# Antibody substitutions against UPF0145 protein BRADO6695

The target is BRADO6695 from Bradyrhizobium sp.: MEPSMIVVTTENVTGYRTVRMLGQCFGVVVRSRGIGGNFIASLRSIVGGEIHEYTQMLEEARRHALDRLVHNATSMGANAIVMMRFDSAEIGQTMSEIVAYGTAAVIEPAR

The starting antibody Fv, numbered sequentially along each chain, is: VH: QITLKESGPTLVKPTQTLTLTCTFSGFLSLALQFEISWIRQPPGKALEWLALIRDYFSNKNNPSLKSRLTVTKDTSKNQVVLTMTNMDPVDTATYYCARPYNFYAFDYWGQGTLVTVSS VL: DIQMTQSPSSLSTSVGDRVTITCRASQGIDDELAWYQQKPGKAPKLLIYEASTLHSGVASRFSGSGSGTDFTFTISSLQPEDVATYFCQQSDSRPLTFGQGTKLEIK

A model of the two together, with the target as the first chain:
């Protein structure tokens, strides 16, 4: 088994051929956007610029969702994930969902 | 096979700046989750995480040391460099570079290098 | 910072015995915990991640369980080569933190 999962946003990996498509795979993280919603209201009052604390929270949530995706794909016997995407949604007013998804596959070097 | 190897001075005087290099090899060019962390272990004590360099996410430093730490990656040389200013005898430790696997469990470690800080 | 407290700090037992080591986090970390083995003069070796998932190539006599704040590491039948110090590590939040270790010896 490869010591790391190959994860790409393309349908193929250059220099590899797909031996098996193992199916769709997901990693889901749900995070509270703040206690009582006051944190979100505070962010809305900022005009211009990047809100670094919120960016860091979202970045870590995406990293965590990716870890879950890779873990689940590894359980399927994959060494690669192709067509990887993130999606996000609000759940009511207080929570955010981050989903990492793609197709788990077994690939090998071409030739 | 992925390998990691630390290099740099083994003796440093107090107040000097330590520079350690982690040279990595054996990874596939398409292994997109290759990240490196610096971790140290004082003699007889617990491991202490220092820093994390990530390809697709922001780098992180241990907040207790962040003003003293600089970590950079030179992909063309397969190297990660730790710079730590104002060394003190309490910084005496074995310094490791390690690769985080899924969920930040470290599955590949260098052999470590002991850095002694004394007059 | 999340403190990781291990118990016991040292343990001396016989070949073939069941070994249990516990790790407690100062706050909930879900299942984001790893266990390492470290022999003198060597780097740590990953045994278990995500509380209970055995790392590839690790002997099946090693196991982990728990979630939240209380975690258990078990060696079902101690072997001579298992003499080492064992550490837990949380990955729920930064800074990543490690337990102080449990030194395991054979009588």
């Amino acid at each position: 088994m490869e010591p790391s999962m190959i994860v790409v946003t393309t349908e193929n990996v250059t220099g590899y051929r797909t031996v098996r498509m193992l199916g769709q795979c997901f990693g889901v993280v749900v995070r509270s956007r703040g206690i009582g919603g006051n944190f979100i209201a505070s962010l809305r009052s900022i005009v211009g610029g990047e809100i670094h604390e919120y960016t860091q929270m979202l970045e870590e949530a995406r990293r965590h969702a990716l870890d879950r995706l890779v873990h689940n794909a590894t359980s399927m016997g994959a060494n690669a994930i192709v067509m990887m995407r993130f999606d996000s949604a609000e759940i009511g007013q207080t929570m955010s969902e981050i989903v990492a998804y793609g197709t788990a596959a077994v690939i090998e070097p071409a030739r | 096979q992925i390998t990691l190897k630390e290099s740099g001075p083994t003796l440093v005087k107090p107040t000097q700046t330590l520079t350690l290099t982690c040279t990595f090899s054996g990874f596939l060019s398409l292994a997109l989750q290759f990240e490196i962390s610096w971790i140290r272990q004082p003699p007889g004590k617990a491991l202490e995480w220092l820093a994390l360099i990530r390809d697709y996410f922001s780098n992180k430093n241990n907040p207790s040391l962040k003003s003293r730490l600089t970590v950079t990656k030179d992909t063309s040389k397969n190297q990660v460099v730790l710079t730590m200013t104002n060394m003190d005898p309490v910084d005496t430790a074995t310094y490791y570079c390690a690769r985080p696997y899924n969920f930040y469990a470290f599955d590949y470690w260098g052999q470590g290098t002991l850095v002694t800080v004394s007059s | 910072d999340i403190q990781m407290t291990q118990s016991p700090s040292s343990l001396s037992t016989s070949v073939g015995d069941r070994v249990t080591i516990t790790c407690r986090a100062s706050q909930g970390i879900d299942d984001e915990l790893a266990w390492y083995q470290q022999k003198p003069g060597k780097a740590p070796k990953l045994l278990i991640y995500e509380a209970s998932t055995l790392h590839s190539g690790v002997a099946s006599r090693f196991s982990g369980s728990g979630s939240g704040t209380d975690f258990t590491f078990t060696i079902s039948s101690l072997q001579p080569e298992d003499v080492a110090t064992y550490f837990c590590q949380q990955s729920d939040s930064r800074p990543l933190t490690f337990g102080q270790g449990t030194k395991l010896e054979i009588k």

Every structure and every gain, loss or tie in binding described here is computed rather than measured.

## The VH loops and the target's helix and N-terminus

What happens with VH R99N, Y101Q and N102Y together? VH R99 hydrogen-bonds to target P3 and S4, VH Y101 only grazes the target, and VH N102 contacts target D67 and V70.

The variant is predicted to diminish binding, so the start remains the working design. VH Q101 and Y102 reach target M1, but VH N99 has no lasting contact and VH F103 loses its backbone hydrogen bond to target D67. These losses probably outweigh the gains.

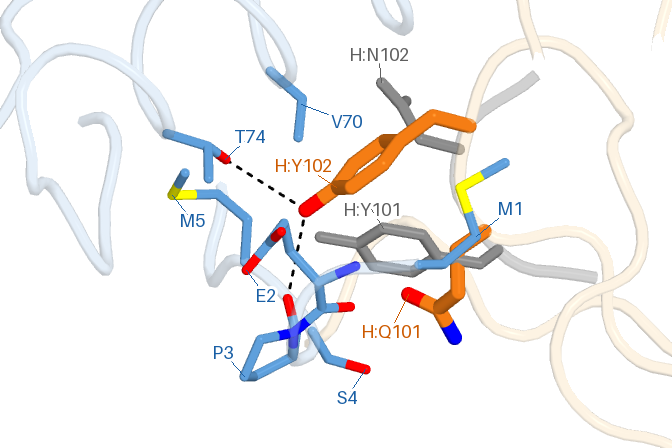
VH N102Y and Y101Q near target M1, P3, V70 and T74, with old side chains gray, new ones orange and target residues blue. Throughout, dashed lines are the polar contacts of just the one model drawn; the discussion ignores those that don't recur across predictions.

How do VH L30Y and E35W fare? VH L30 brushes target I6, while VH E35 forms a salt bridge with target R63.

They are predicted to diminish binding sharply and are dropped. No reliable pose emerges, but exchanging the acidic partner of target R63 for a bulky ring is a plausible cause.

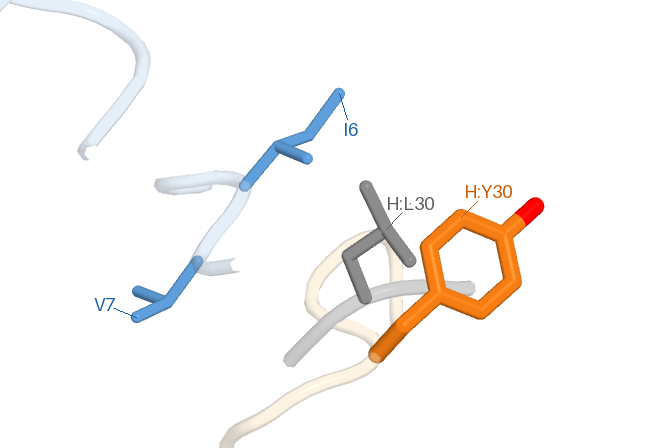
VH L30Y near target I6 and V7, with the old binder overlaid on the new pose.

VH K60 forms a salt bridge with target E60. What does VH K60R do?

Predicted binding is about unchanged, and the working design stays. The arginine pairs with target E59 and E60 and touches Q56, but VH R54 loses its bridge to target E59, suggesting that contacts are merely redistributed.

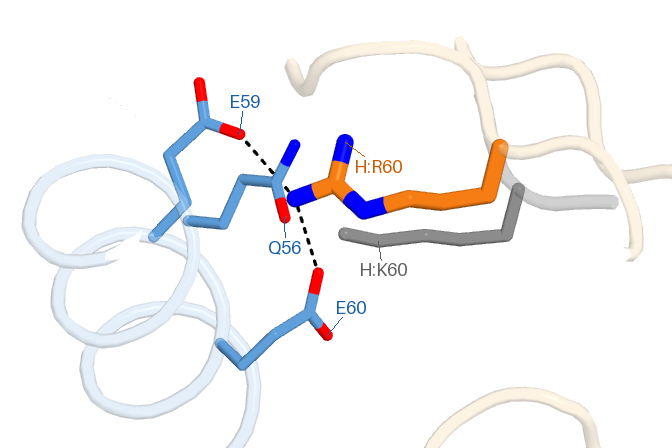
VH K60R beside target Q56, E59 and E60.

What follows from VH L28T and Y104W? VH L28 skims target I6 and Y16, and VH Y104 lies against target R63 and hydrogen-bonds to it.

This pair is predicted to diminish binding greatly and is set aside. The pose is too uncertain to read contacts from, though tryptophan, larger and lacking the hydroxyl, may fit poorly beside target R63.

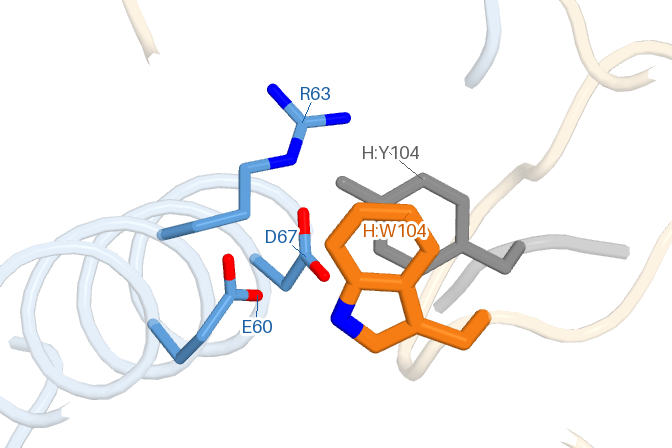
VH Y104W with target E60, R63 and D67.

What if VH K60R accompanies VH N102L? The lysine pairs with target E60, and the asparagine touches target V70 and hydrogen-bonds to the D67 backbone.

Together they are predicted to boost binding, and both enter the working design. VH R60 bridges to target E59 and E60, while VH L102 rests against target D67, V70 and H71. Since the arginine alone is neutral, the leucine probably makes the difference by covering the nonpolar surface around target V70.

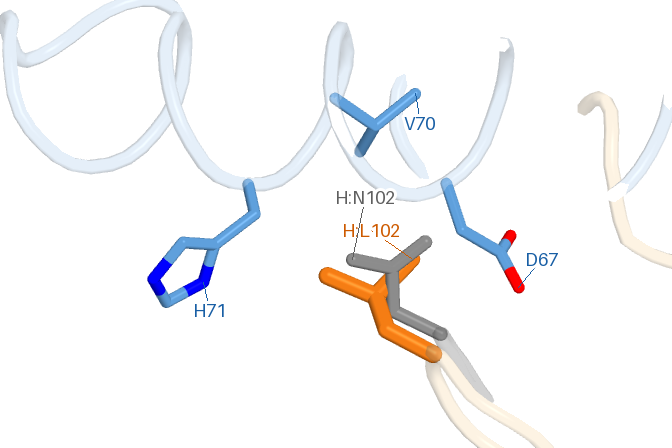
VH N102L against target D67, V70 and H71.

VH Y101 now hydrogen-bonds to target E2. What is the effect of VH Y101G?

Removing the side chain is predicted to boost binding, and the substitution is kept. Glycine only grazes target M1 and R63, so contacts do not explain the gain. The loop may settle more easily without the ring.

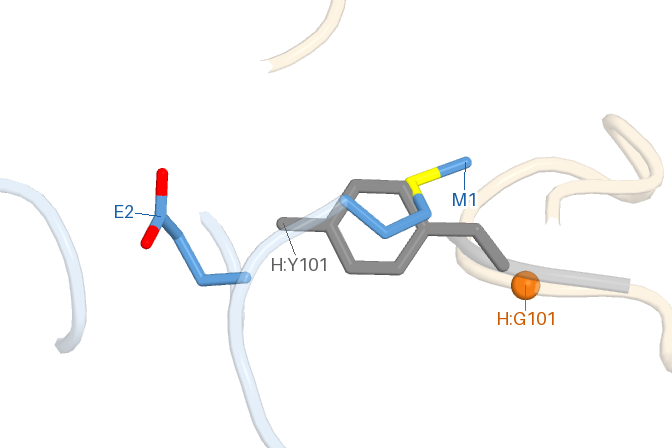
VH Y101G near target M1 and E2.

## CDR-H1 and the interface rim

What comes of VH L30N and Q33L with VL H55Q? VH L30 lies against target I6, VH Q33 brushes target L66, and VL H55 brushes target M1.

The combination is predicted to diminish binding and is not kept. VH L33 settles against target L66, while VH N30 loses target I6. With VH A31 picking up target I6 and V7, the contacts offer no clear cause.

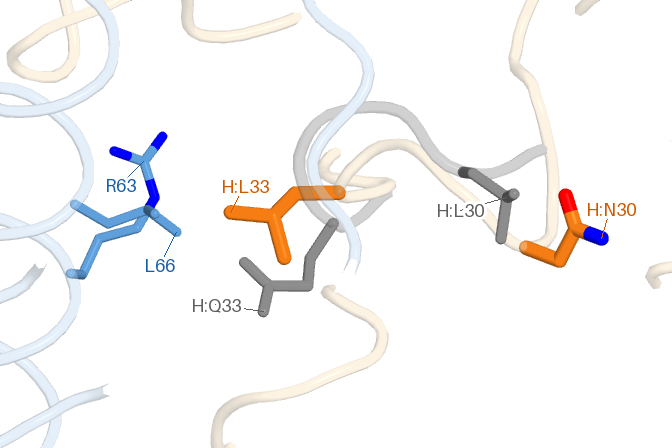
VH L30N and Q33L with target R63 and L66, the old binder overlaid on the new pose.

How does VH D55L with VL E32D and H55Q compare? VH D55 has no stable target contact, and VL E32 and H55 lightly touch target H64 and M1, respectively.

These substitutions are predicted to diminish binding severely, and none is retained. VL Q55 meets target M1, but the other new residues make no lasting contact. Elsewhere, VH R54, F57 and S58 lose interactions with target E60, R63 and E59, so replacing the neighboring VH D55 may unsettle CDR-H2.

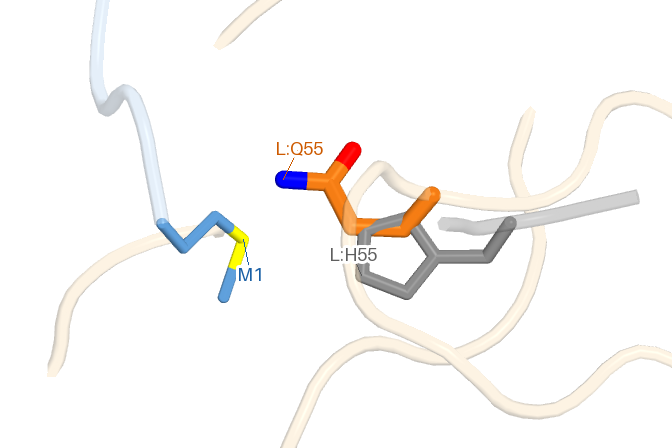
VL H55Q beside target M1.

What about VH Q33L and P100T, where the old residues skim target L66 and R63, respectively?

Predicted binding holds level, and neither is adopted. VH L33 leans on target R63 and VH T100 remains marginal, while VH R60 loses target Q56. The small changes may cancel.

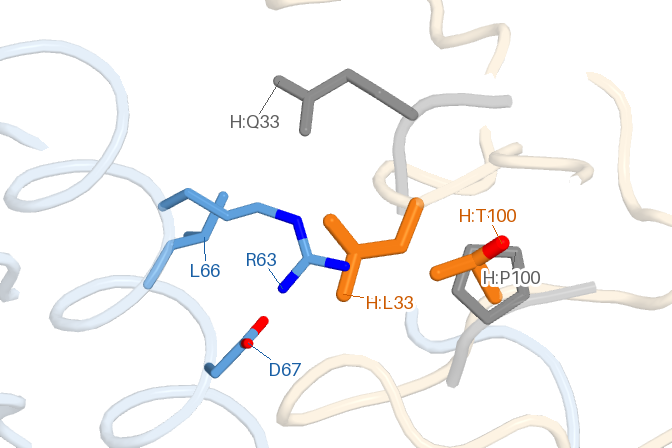
VH Q33L and P100T near target R63, L66 and D67.

VH L30 contacts target I6, and VH D107 and VL Y49 both contact target M1. What do VH L30G and D107I with VL Y49M do?

They are predicted to diminish binding and are discarded. The new residues make little or no contact, the pose shifts, VH R60 loses its bridge to target E59, and VH Y104 no longer lies against target R63. The rim may help position the center.

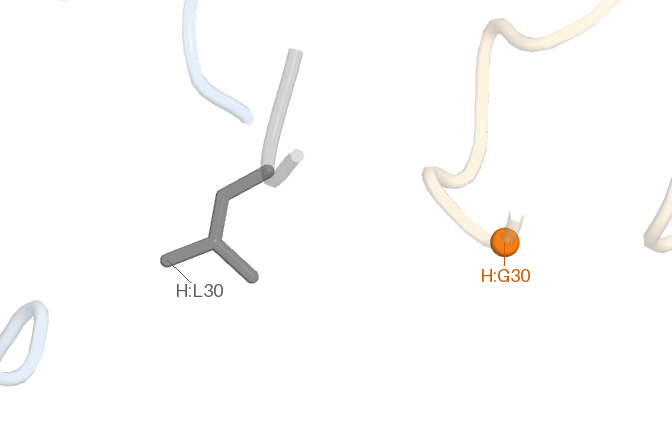
VH L30G, with the old binder overlaid on the new pose and no target residue close enough to draw.

VH A31 grazes target S4, M5 and I6. How does VH A31L fare?

The prediction is essentially a tie, so alanine stays. Leucine sits more closely against the same residues, suggesting that extra contact with this loop is worth little.

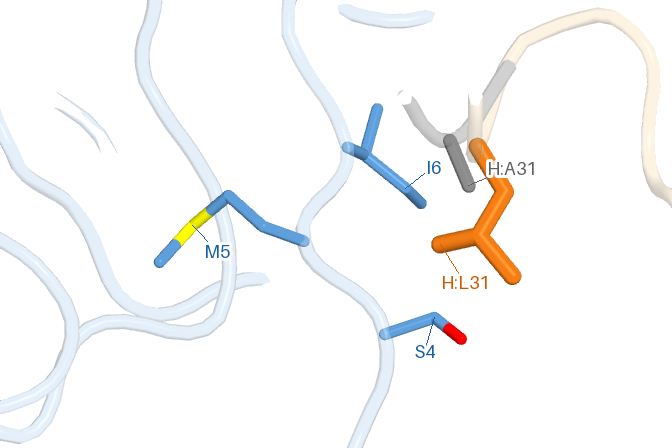
VH A31L beside target S4, M5 and I6.

What does VH L30N do alone, given that the leucine rests on target I6?

Predicted binding scarcely changes, and leucine remains. The asparagine makes no lasting contact, but the pose shifts and VH Q33 engages target M1 and M5, perhaps compensating. This substitution alone therefore does not account for the earlier loss with VH Q33L and VL H55Q.

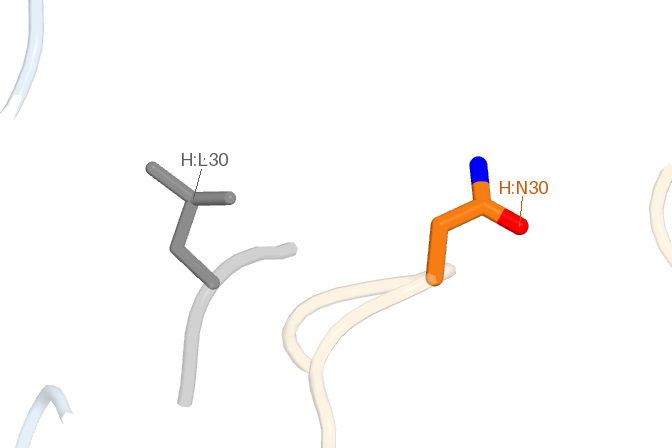
VH L30N, with the old binder overlaid on the new pose and no target residue near enough to show.

## Around target E59 and E60

What results from VH P100T with VL H55Q and R94F? VH P100 skims target R63, VL H55 skims target M1, and VL R94 forms a salt bridge with target E60.

The variant is predicted to boost binding and becomes the working design. VL F94 lies against target E60, VH T100 stays marginal, and VL Q55 has no lasting contact. New hydrogen bonds join VH Y104 to target E60 and the VH G101 backbone to target R63. A closer fit may repay the lost bridge, though no single substitution can be credited.

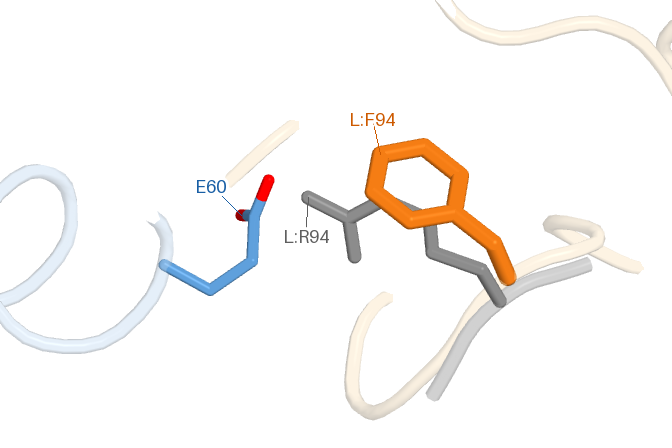
VL R94F beside target E60.

How do VH F57H and R60H with VL F94Y perform? VH F57 covers target E59, R63 and L66, VH R60 bridges to target E59 and E60, and VL F94 touches target E60.

They are predicted to diminish binding and are left out. VH H57, VH H60 and VL Y94 hydrogen-bond to target E59, Q56 and E60, respectively. However, the VH R60 bridges vanish, and VH R54 and S58 lose their bonds to target E59. Mostly neutral histidine probably suits this acidic patch less well than arginine.

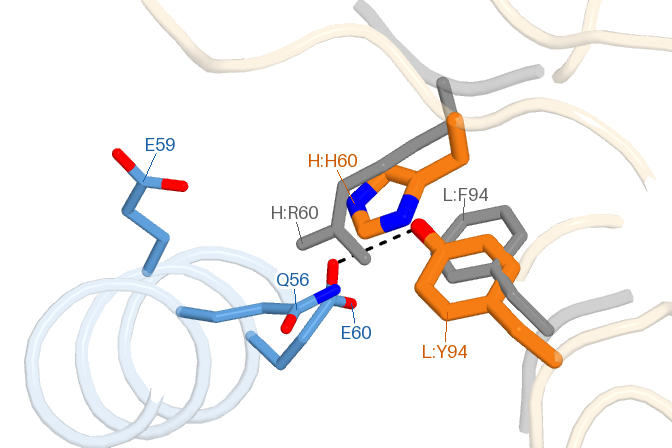
VH R60H and VL F94Y with target Q56, E59 and E60.

## The whole interface

The best design carries VH K60R, P100T, Y101G and N102L with VL H55Q and R94F, which together are predicted to boost binding greatly over the start, with a confidently modelled interface.

Its sequence is: VH: QITLKESGPTLVKPTQTLTLTCTFSGFLSLALQFEISWIRQPPGKALEWLALIRDYFSNRNNPSLKSRLTVTKDTSKNQVVLTMTNMDPVDTATYYCARTGLFYAFDYWGQGTLVTVSS VL: DIQMTQSPSSLSTSVGDRVTITCRASQGIDDELAWYQQKPGKAPKLLIYEASTLQSGVASRFSGSGSGTDFTFTISSLQPEDVATYFCQQSDSFPLTFGQGTKLEIK

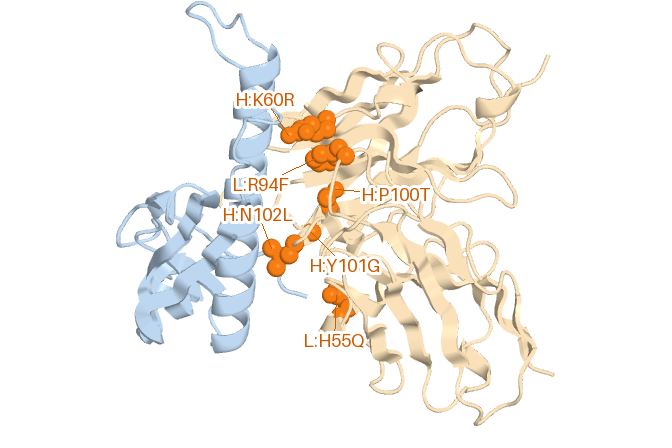
The final complex, with the target pale blue, the binder pale orange and side chains that differ from the start as orange spheres.

The predictions favor a binder that matches the charges of the target helix: basic VH R54 and R60 facing target E59 and E60, VH S58 hydrogen-bonding to target E59, and acidic VH E35 with aromatic VH F57 and Y104 around target R63. Farther along, they favor nonpolar VH L102 and F103 over target D67 to H71, next to a glycine at VH 101. VH R99 holds the target P3 backbone, and phenylalanine suits VL 94, at least in combination.

Adding or removing contact at VH 30 or 31 alone makes little predicted difference. The changes to avoid, all inferred from combined substitutions, are tryptophan at VH 35 or 104, leucine at VH 55, histidines at VH 57 and 60, loss of VH R99, and removal of several rim contacts at once.